A tryptophan in a helix of the target, an MGMT family protein from Propioniciclava, sits at the heart of the site explored here, with both nonpolar and charged side chains around it. The binder is a nanobody, numbered sequentially along its chain rather than by an antibody scheme. All structures and effects on binding come from a computer model, not from experiments.

Target: MPPEHADAIARVLLAVSVIPAGRVATYGDIGRVAGVGPRQVGAVLRDHDEREQGASVPWWRVLSASGTSPVLDAARPFWDAEGITVDASGRGCRLRAYRADPHQLAADYAAALTAGAAGPDGRGVTLS

Starting nanobody: EVQLVESGGGLVQPGGSLRLSCAASGRTSSVSLMGWFRQAPGQEREFVALIFRRRGGTDYSDSAKGRFTISRDNAKNTVYLQMNSLKPEDTGVYFCAALTFTEDGQEYWGQGTQVTVSS

In silico complex, binder last:
Amino acid sequence: MPPEHADAIARVLLAVSVIPAGRVATYGDIGRVAGVGPRQVGAVLRDHDEREQGASVPWWRVLSASGTSPVLDAARPFWDAEGITVDASGRGCRLRAYRADPHQLAADYAAALTAGAAGPDGRGVTLS
Amino acid sequence: EVQLVESGGGLVQPGGSLRLSCAASGRTSSVSLMGWFRQAPGQEREFVALIFRRRGGTDYSDSAKGRFTISRDNAKNTVYLQMNSLKPEDTGVYFCAALTFTEDGQEYWGQGTQVTVSS
């Protein structure tokens, strides 16, 4: 596997992992943060959201551009625990109410990268 | 299209064990994970356990941790839920689910199998 492909997998998974509880992000939001297209985000989650590539990721927080979830019934228990309410359509949630702020998401992603690369003290280390 | 058929439910005493099975058929290659959810009458469906298709990572609800084990047999396209130390609170219909996470993804559900834990 080429190194840049492996890096894209790691970036997508990290971006999803920083979505706060009670918030959601679109495939496009994750793609913008991780530097890939939304279809590539979907492919990563389909094939690589397993524990051995890091901690399991909050898949129930990733939605379509319209705020819908194709797996809503499975997501509902996680949404209930986090206070995410299904909207009037019955197919998703109101993005205006629950979408993670894109600037804060990017900042949290960058902080998580730096913590992994530099450690808590800011010492330089090589990302692996 | 994915079809899911659960089996293995029944009546057991508190402290007993059951093993649920969920056989998947159809176009299973696109499935990202399979899992178990349960529902008592008049209650919302709740998460129990899941297993990811490719590498077999697992997650459990707090109520399942330490008592239930999800596993799978890829040759049979089947996932299992071994339930030990069963409690009356575990009573409900257990549904198998298969999920796909892309924007064009879908969720598929079985018809459920009844588990009753009662003395």

Each design adds one mutation to the working design, the best so far, and is compared with it.

## Design 1: D59N

What happens when the nanobody's Asp59, in CDR2, becomes an amide?

Result: D59N is much less likely to bind, by the model. The aspartate hydrogen-bonds to the target's Ser56, and with asparagine the complex can no longer be placed reliably. The two side chains are similar in size, so the negative charge may be what matters.

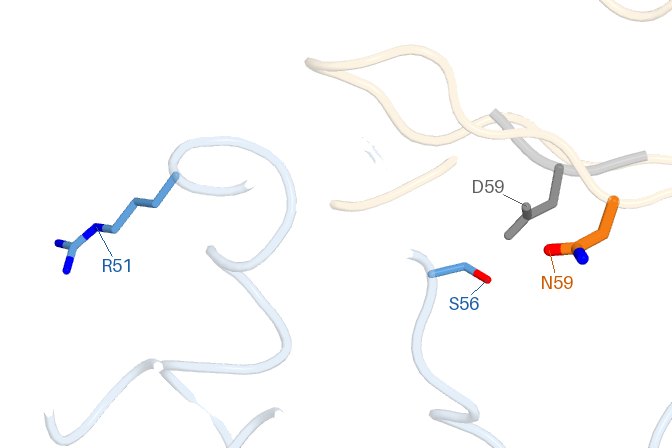
D59N near the target's Arg51 and Ser56, with the old side chain in gray, the new one in orange and target residues in blue. Only one of the repeated predictions is pictured each time, with dashes for its possible hydrogen bonds; the text follows the consensus of the predictions, so the two can differ.

## Design 2: F52Y

What does an added hydroxyl do on Phe52, also in CDR2?

Result: F52Y is expected to help, and it becomes the working design. Phenylalanine rests against the target's Asp49 and Glu50. Tyrosine keeps Asp49, gives up Glu50 and reaches Ser56 and Trp59, hydrogen-bonding to both. Reaching this partly polar patch may account for the gain.

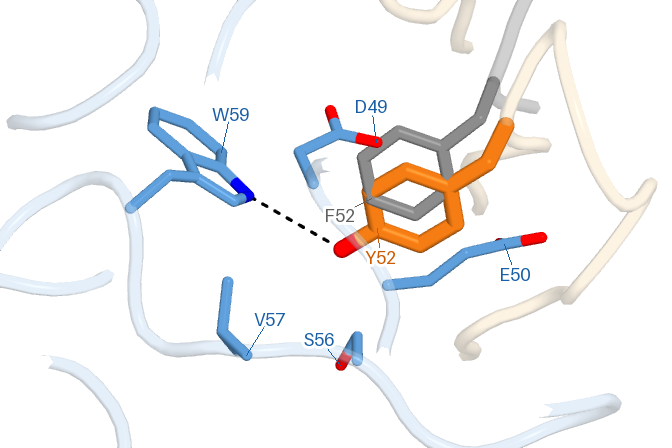
F52Y among the target's Asp49, Glu50, Ser56 and Trp59.

## Design 3: Q106S

Does it matter if Gln106 in CDR3 shrinks to serine?

Result: The model sees essentially no difference with Q106S, so the working design stays. Both side chains only graze the target's Pro70 and Val71, leaving little contact to lose.

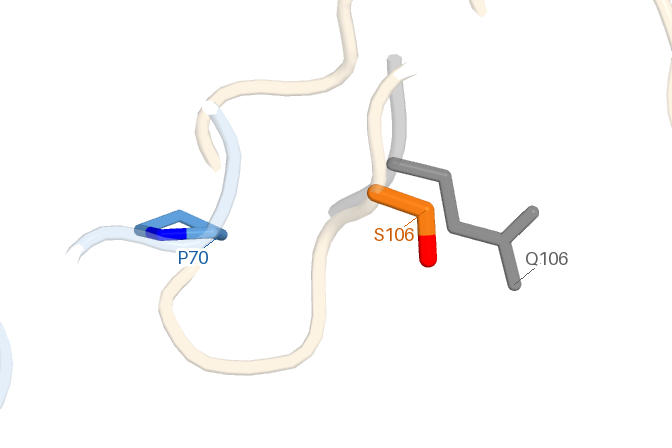
Q106S beside the target's Pro70.

## Design 4: G105T

How does the neighboring CDR3 glycine respond to gaining a side chain?

Result: G105T is expected to hurt. Threonine makes fuller contact with the target's Pro70 and a few contacts appear elsewhere, but the nanobody's Phe101 and Glu103 both lose hold of the target's Tyr27. Glycine may permit a loop shape that a branched residue disturbs.

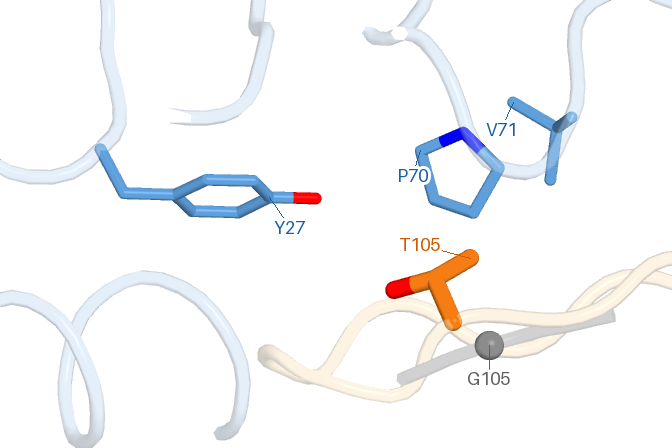
G105T with the target's Tyr27, Pro70 and Val71.

## Design 5: D59L

What about a hydrophobic residue in place of the nanobody's Asp59?

Result: By the model, D59L is less likely to bind. Leucine gains contact with the target's Phe78 but cannot hydrogen-bond to Ser56. Both replacements here remove the carboxylate and both fare worse, though leucine's new packing may soften the loss.

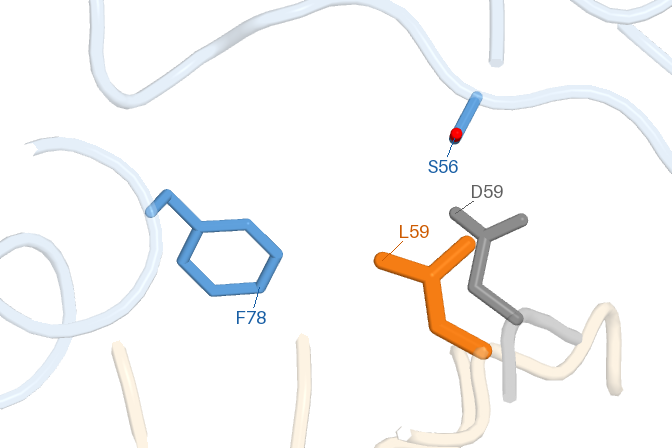
D59L with the target's Ser56 and Phe78.

## Design 6: S32R

How does a long, positive side chain fare at Ser32 in CDR1?

Result: S32R is expected to hurt badly. Arginine keeps serine's contact with the target's Arg46, including a hydrogen bond to its backbone, and adds a salt bridge to Asp47. Elsewhere, though, the nanobody's Leu33 leaves the target's Trp59, Leu99 leaves Val71, and Phe101 loses its backbone bond to Tyr27. The extra bulk may unsettle the interface by more than a salt bridge can repay.

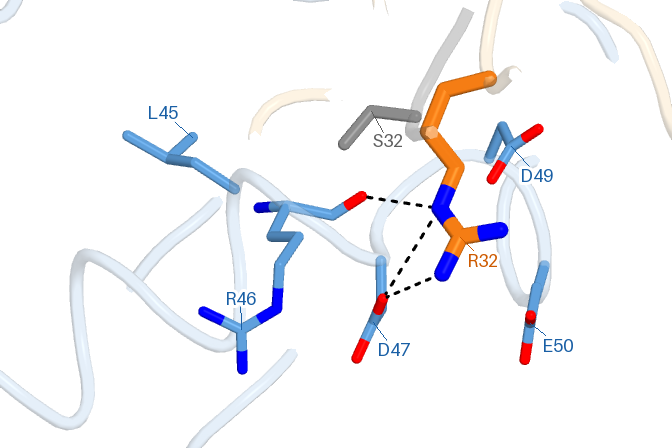
S32R near the target's Leu45, Arg46, Asp47 and Asp49.

## Design 7: Y52L

What if the nanobody's new Tyr52 becomes leucine?

Result: Y52L is about as likely to bind, by the model, and tyrosine stays. Leucine touches the target's His48, Asp49 and Ser56 but loses Trp59 and both hydrogen bonds. The nanobody's Arg54 and Arg55 form new bonds to Asp49 and Glu50, which may compensate. Tyrosine and leucine both reach Ser56 where phenylalanine does not, so that contact may matter more than the hydroxyl itself.

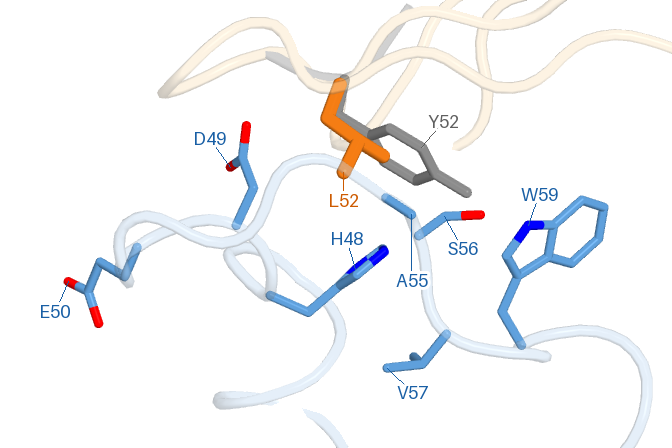
Y52L among the target's His48, Asp49, Ser56 and Trp59.

## Design 8: F101Q

What follows from swapping Phe101 in CDR3 for a polar glutamine?

Result: The model makes F101Q far less likely to bind and finds no dependable arrangement for the complex. The phenylalanine ring nestles against the target's Leu45, Trp59 and Val71. Glutamine is probably a poor substitute in such greasy surroundings.

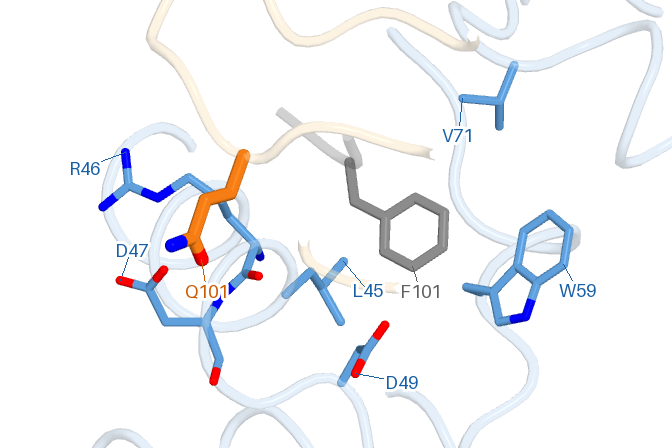
F101Q, laid onto the earlier design's pose, with the target's Leu45, Trp59 and Val71.

## Design 9: E103F

How does an aromatic ring do in place of Glu103 in CDR3?

Result: E103F is expected to hurt. Glutamate lies against the target's Tyr27, whereas phenylalanine leaves it and merely brushes Arg39. A nearby aromatic partner is no guarantee that two rings will stack.

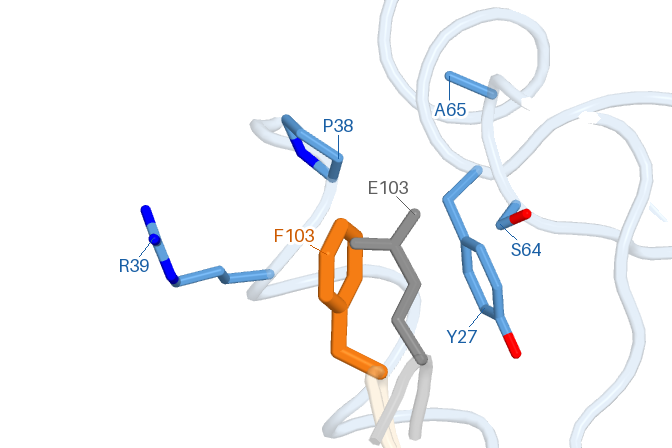
E103F with the target's Tyr27 and Arg39.

## Design 10: Q106I

What does a branched, nonpolar residue do at the nanobody's Gln106?

Result: Q106I is less likely to bind, by the model. Like glutamine and serine, isoleucine only skims the target's Pro70 and Val71. The nanobody's Glu44 ends up near the target's like-charged Asp80, but that also happens with serine at no cost, so the contacts do not explain the drop.

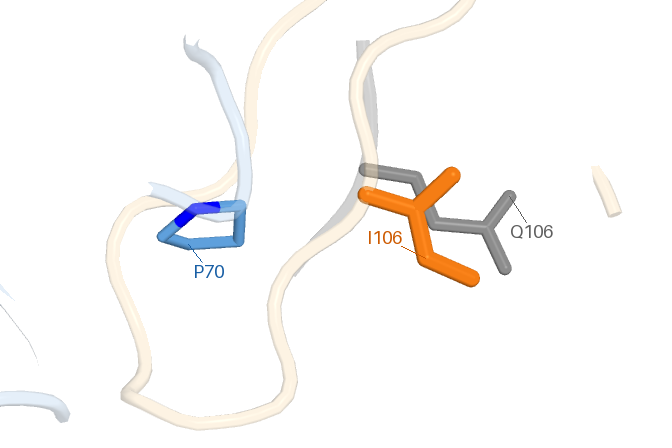
Q106I beside the target's Pro70.

## Design 11: R55T

What changes when Arg55 in CDR2 becomes short and neutral?

Result: The model expects R55T to hurt. Arginine lightly touches the target's Glu50, and threonine lightly touches Asp49. With so little direct contact, the likely loss is a positive charge facing an acidic stretch.

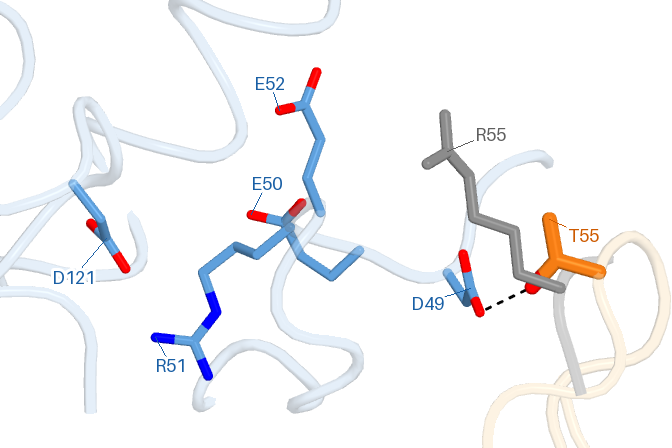
R55T near the target's Asp49, Glu50 and Glu52.

## Design 12: L50F

What happens when Leu50 in CDR2 grows into phenylalanine?

Result: L50F is more likely to bind, by the model, and joins F52Y in the working design. Leucine hardly reaches the target's Trp59 and Phe78, while phenylalanine sits against both. The ring appears to fill spare room between them, even as the nanobody's Leu33 loses contact with that tryptophan.

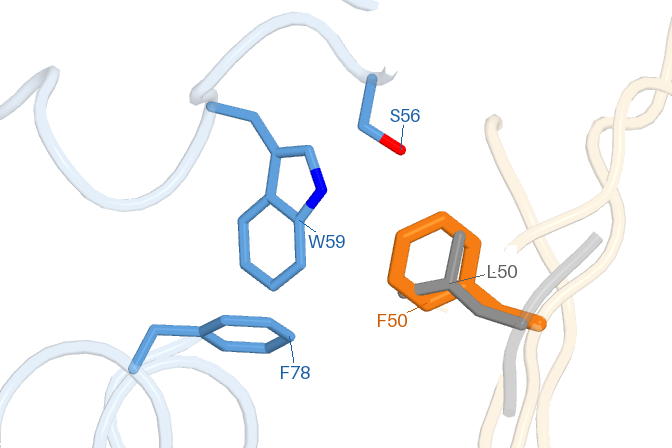
L50F with the target's Ser56, Trp59 and Phe78.

## Design 13: L99Y

And what if Leu99 in CDR3 becomes aromatic?

Result: L99Y is expected to hurt substantially. Leucine contacts the target's Trp59, Val71 and Ala74, but tyrosine loses the tryptophan. Neighboring contacts reshuffle, with the nanobody's framework Phe37 leaving Ala74 and Pro77. This space seems already well filled by leucine.

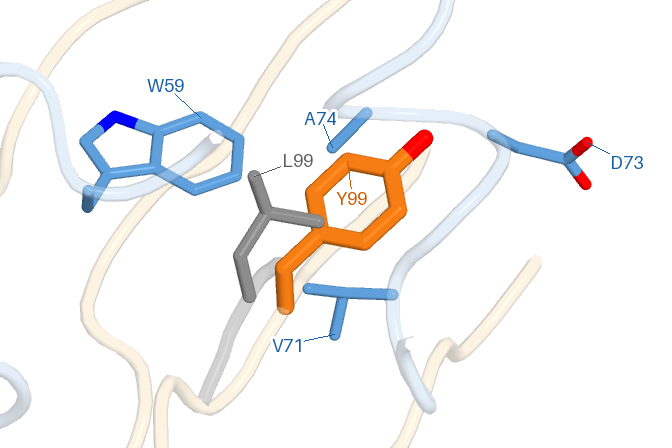
L99Y among the target's Trp59, Val71, Asp73 and Ala74.

## Design 14: E107D

Does shortening Glu107 in CDR3 by one carbon matter?

Result: E107D is far less likely to bind, by the model. Both acids touch the target's Val71, hydrogen-bond to the backbone of Asp73 and Ala74, and sit near Asp73's negative charge. Aspartate loses the packing against Asp73 and gains a backbone bond to Pro70. The shorter reach may strain the fit, but these modest changes do not fully explain so large a penalty.

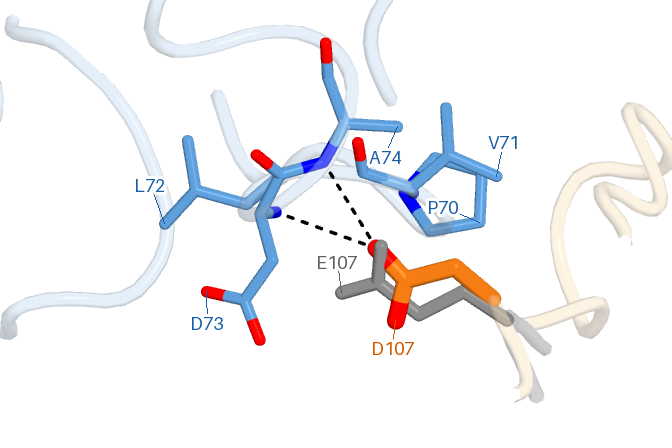
E107D along the target's Pro70, Val71, Asp73 and Ala74.

## Design 15: T102G

What comes of removing the side chain of Thr102 in CDR3?

Result: T102G is expected to help and enters the working design. Threonine leans on the target's Gly42 and Arg46. Glycine gives up those contacts and takes over the backbone hydrogen bond to Tyr27 from the nanobody's Phe101, while Thr100 now meets Arg46. Added flexibility may let the loop settle more comfortably.

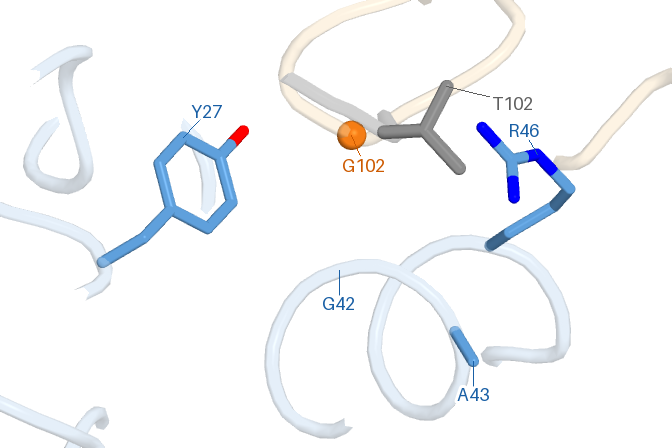
T102G with the target's Tyr27, Gly42 and Arg46.

## What this target wants

The best design carries L50F/F52Y/T102G. By the model, it is much more likely to bind than the starting nanobody, and its interface is predicted with confidence.

Final nanobody: EVQLVESGGGLVQPGGSLRLSCAASGRTSSVSLMGWFRQAPGQEREFVAFIYRRRGGTDYSDSAKGRFTISRDNAKNTVYLQMNSLKPEDTGVYFCAALTFGEDGQEYWGQGTQVTVSS

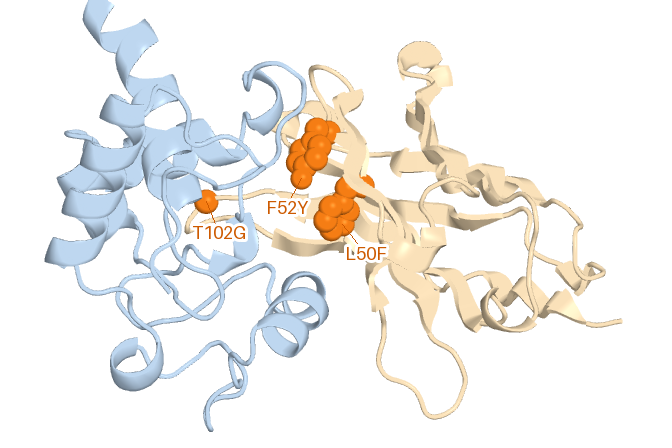
The final complex, with the target in pale blue, the nanobody in pale orange and the mutated side chains as orange spheres.

The predictions favor a closely fitted hydrophobic core around the target's Trp59, made of the nanobody's Phe50, Leu99 and Phe101. The framework residues Phe37, Phe47 and Trp109, untested here, extend it along the target helix running from Asp73 to Phe78.

Around that core, the model prefers the nanobody's Asp59 bonded to the target's Ser56, with tyrosine or leucine at position 52 reaching the same serine. It favors a positive Arg55 facing the target's Asp49 and Glu50, Glu103 against Tyr27, and the full length of Glu107 at the backbone of Asp73 and Ala74. In CDR3, glycine does best of the residues tried at 102 and 105, and position 106 accepts glutamine or serine.

The changes predicted to cost most are bulky residues at nanobody positions 32 and 99, a polar replacement for Phe101, and two that look conservative, D59N and E107D. Added hydrophobicity is favored where it fills room between the target's aromatic rings, but not at nanobody positions 59, 103 or 106.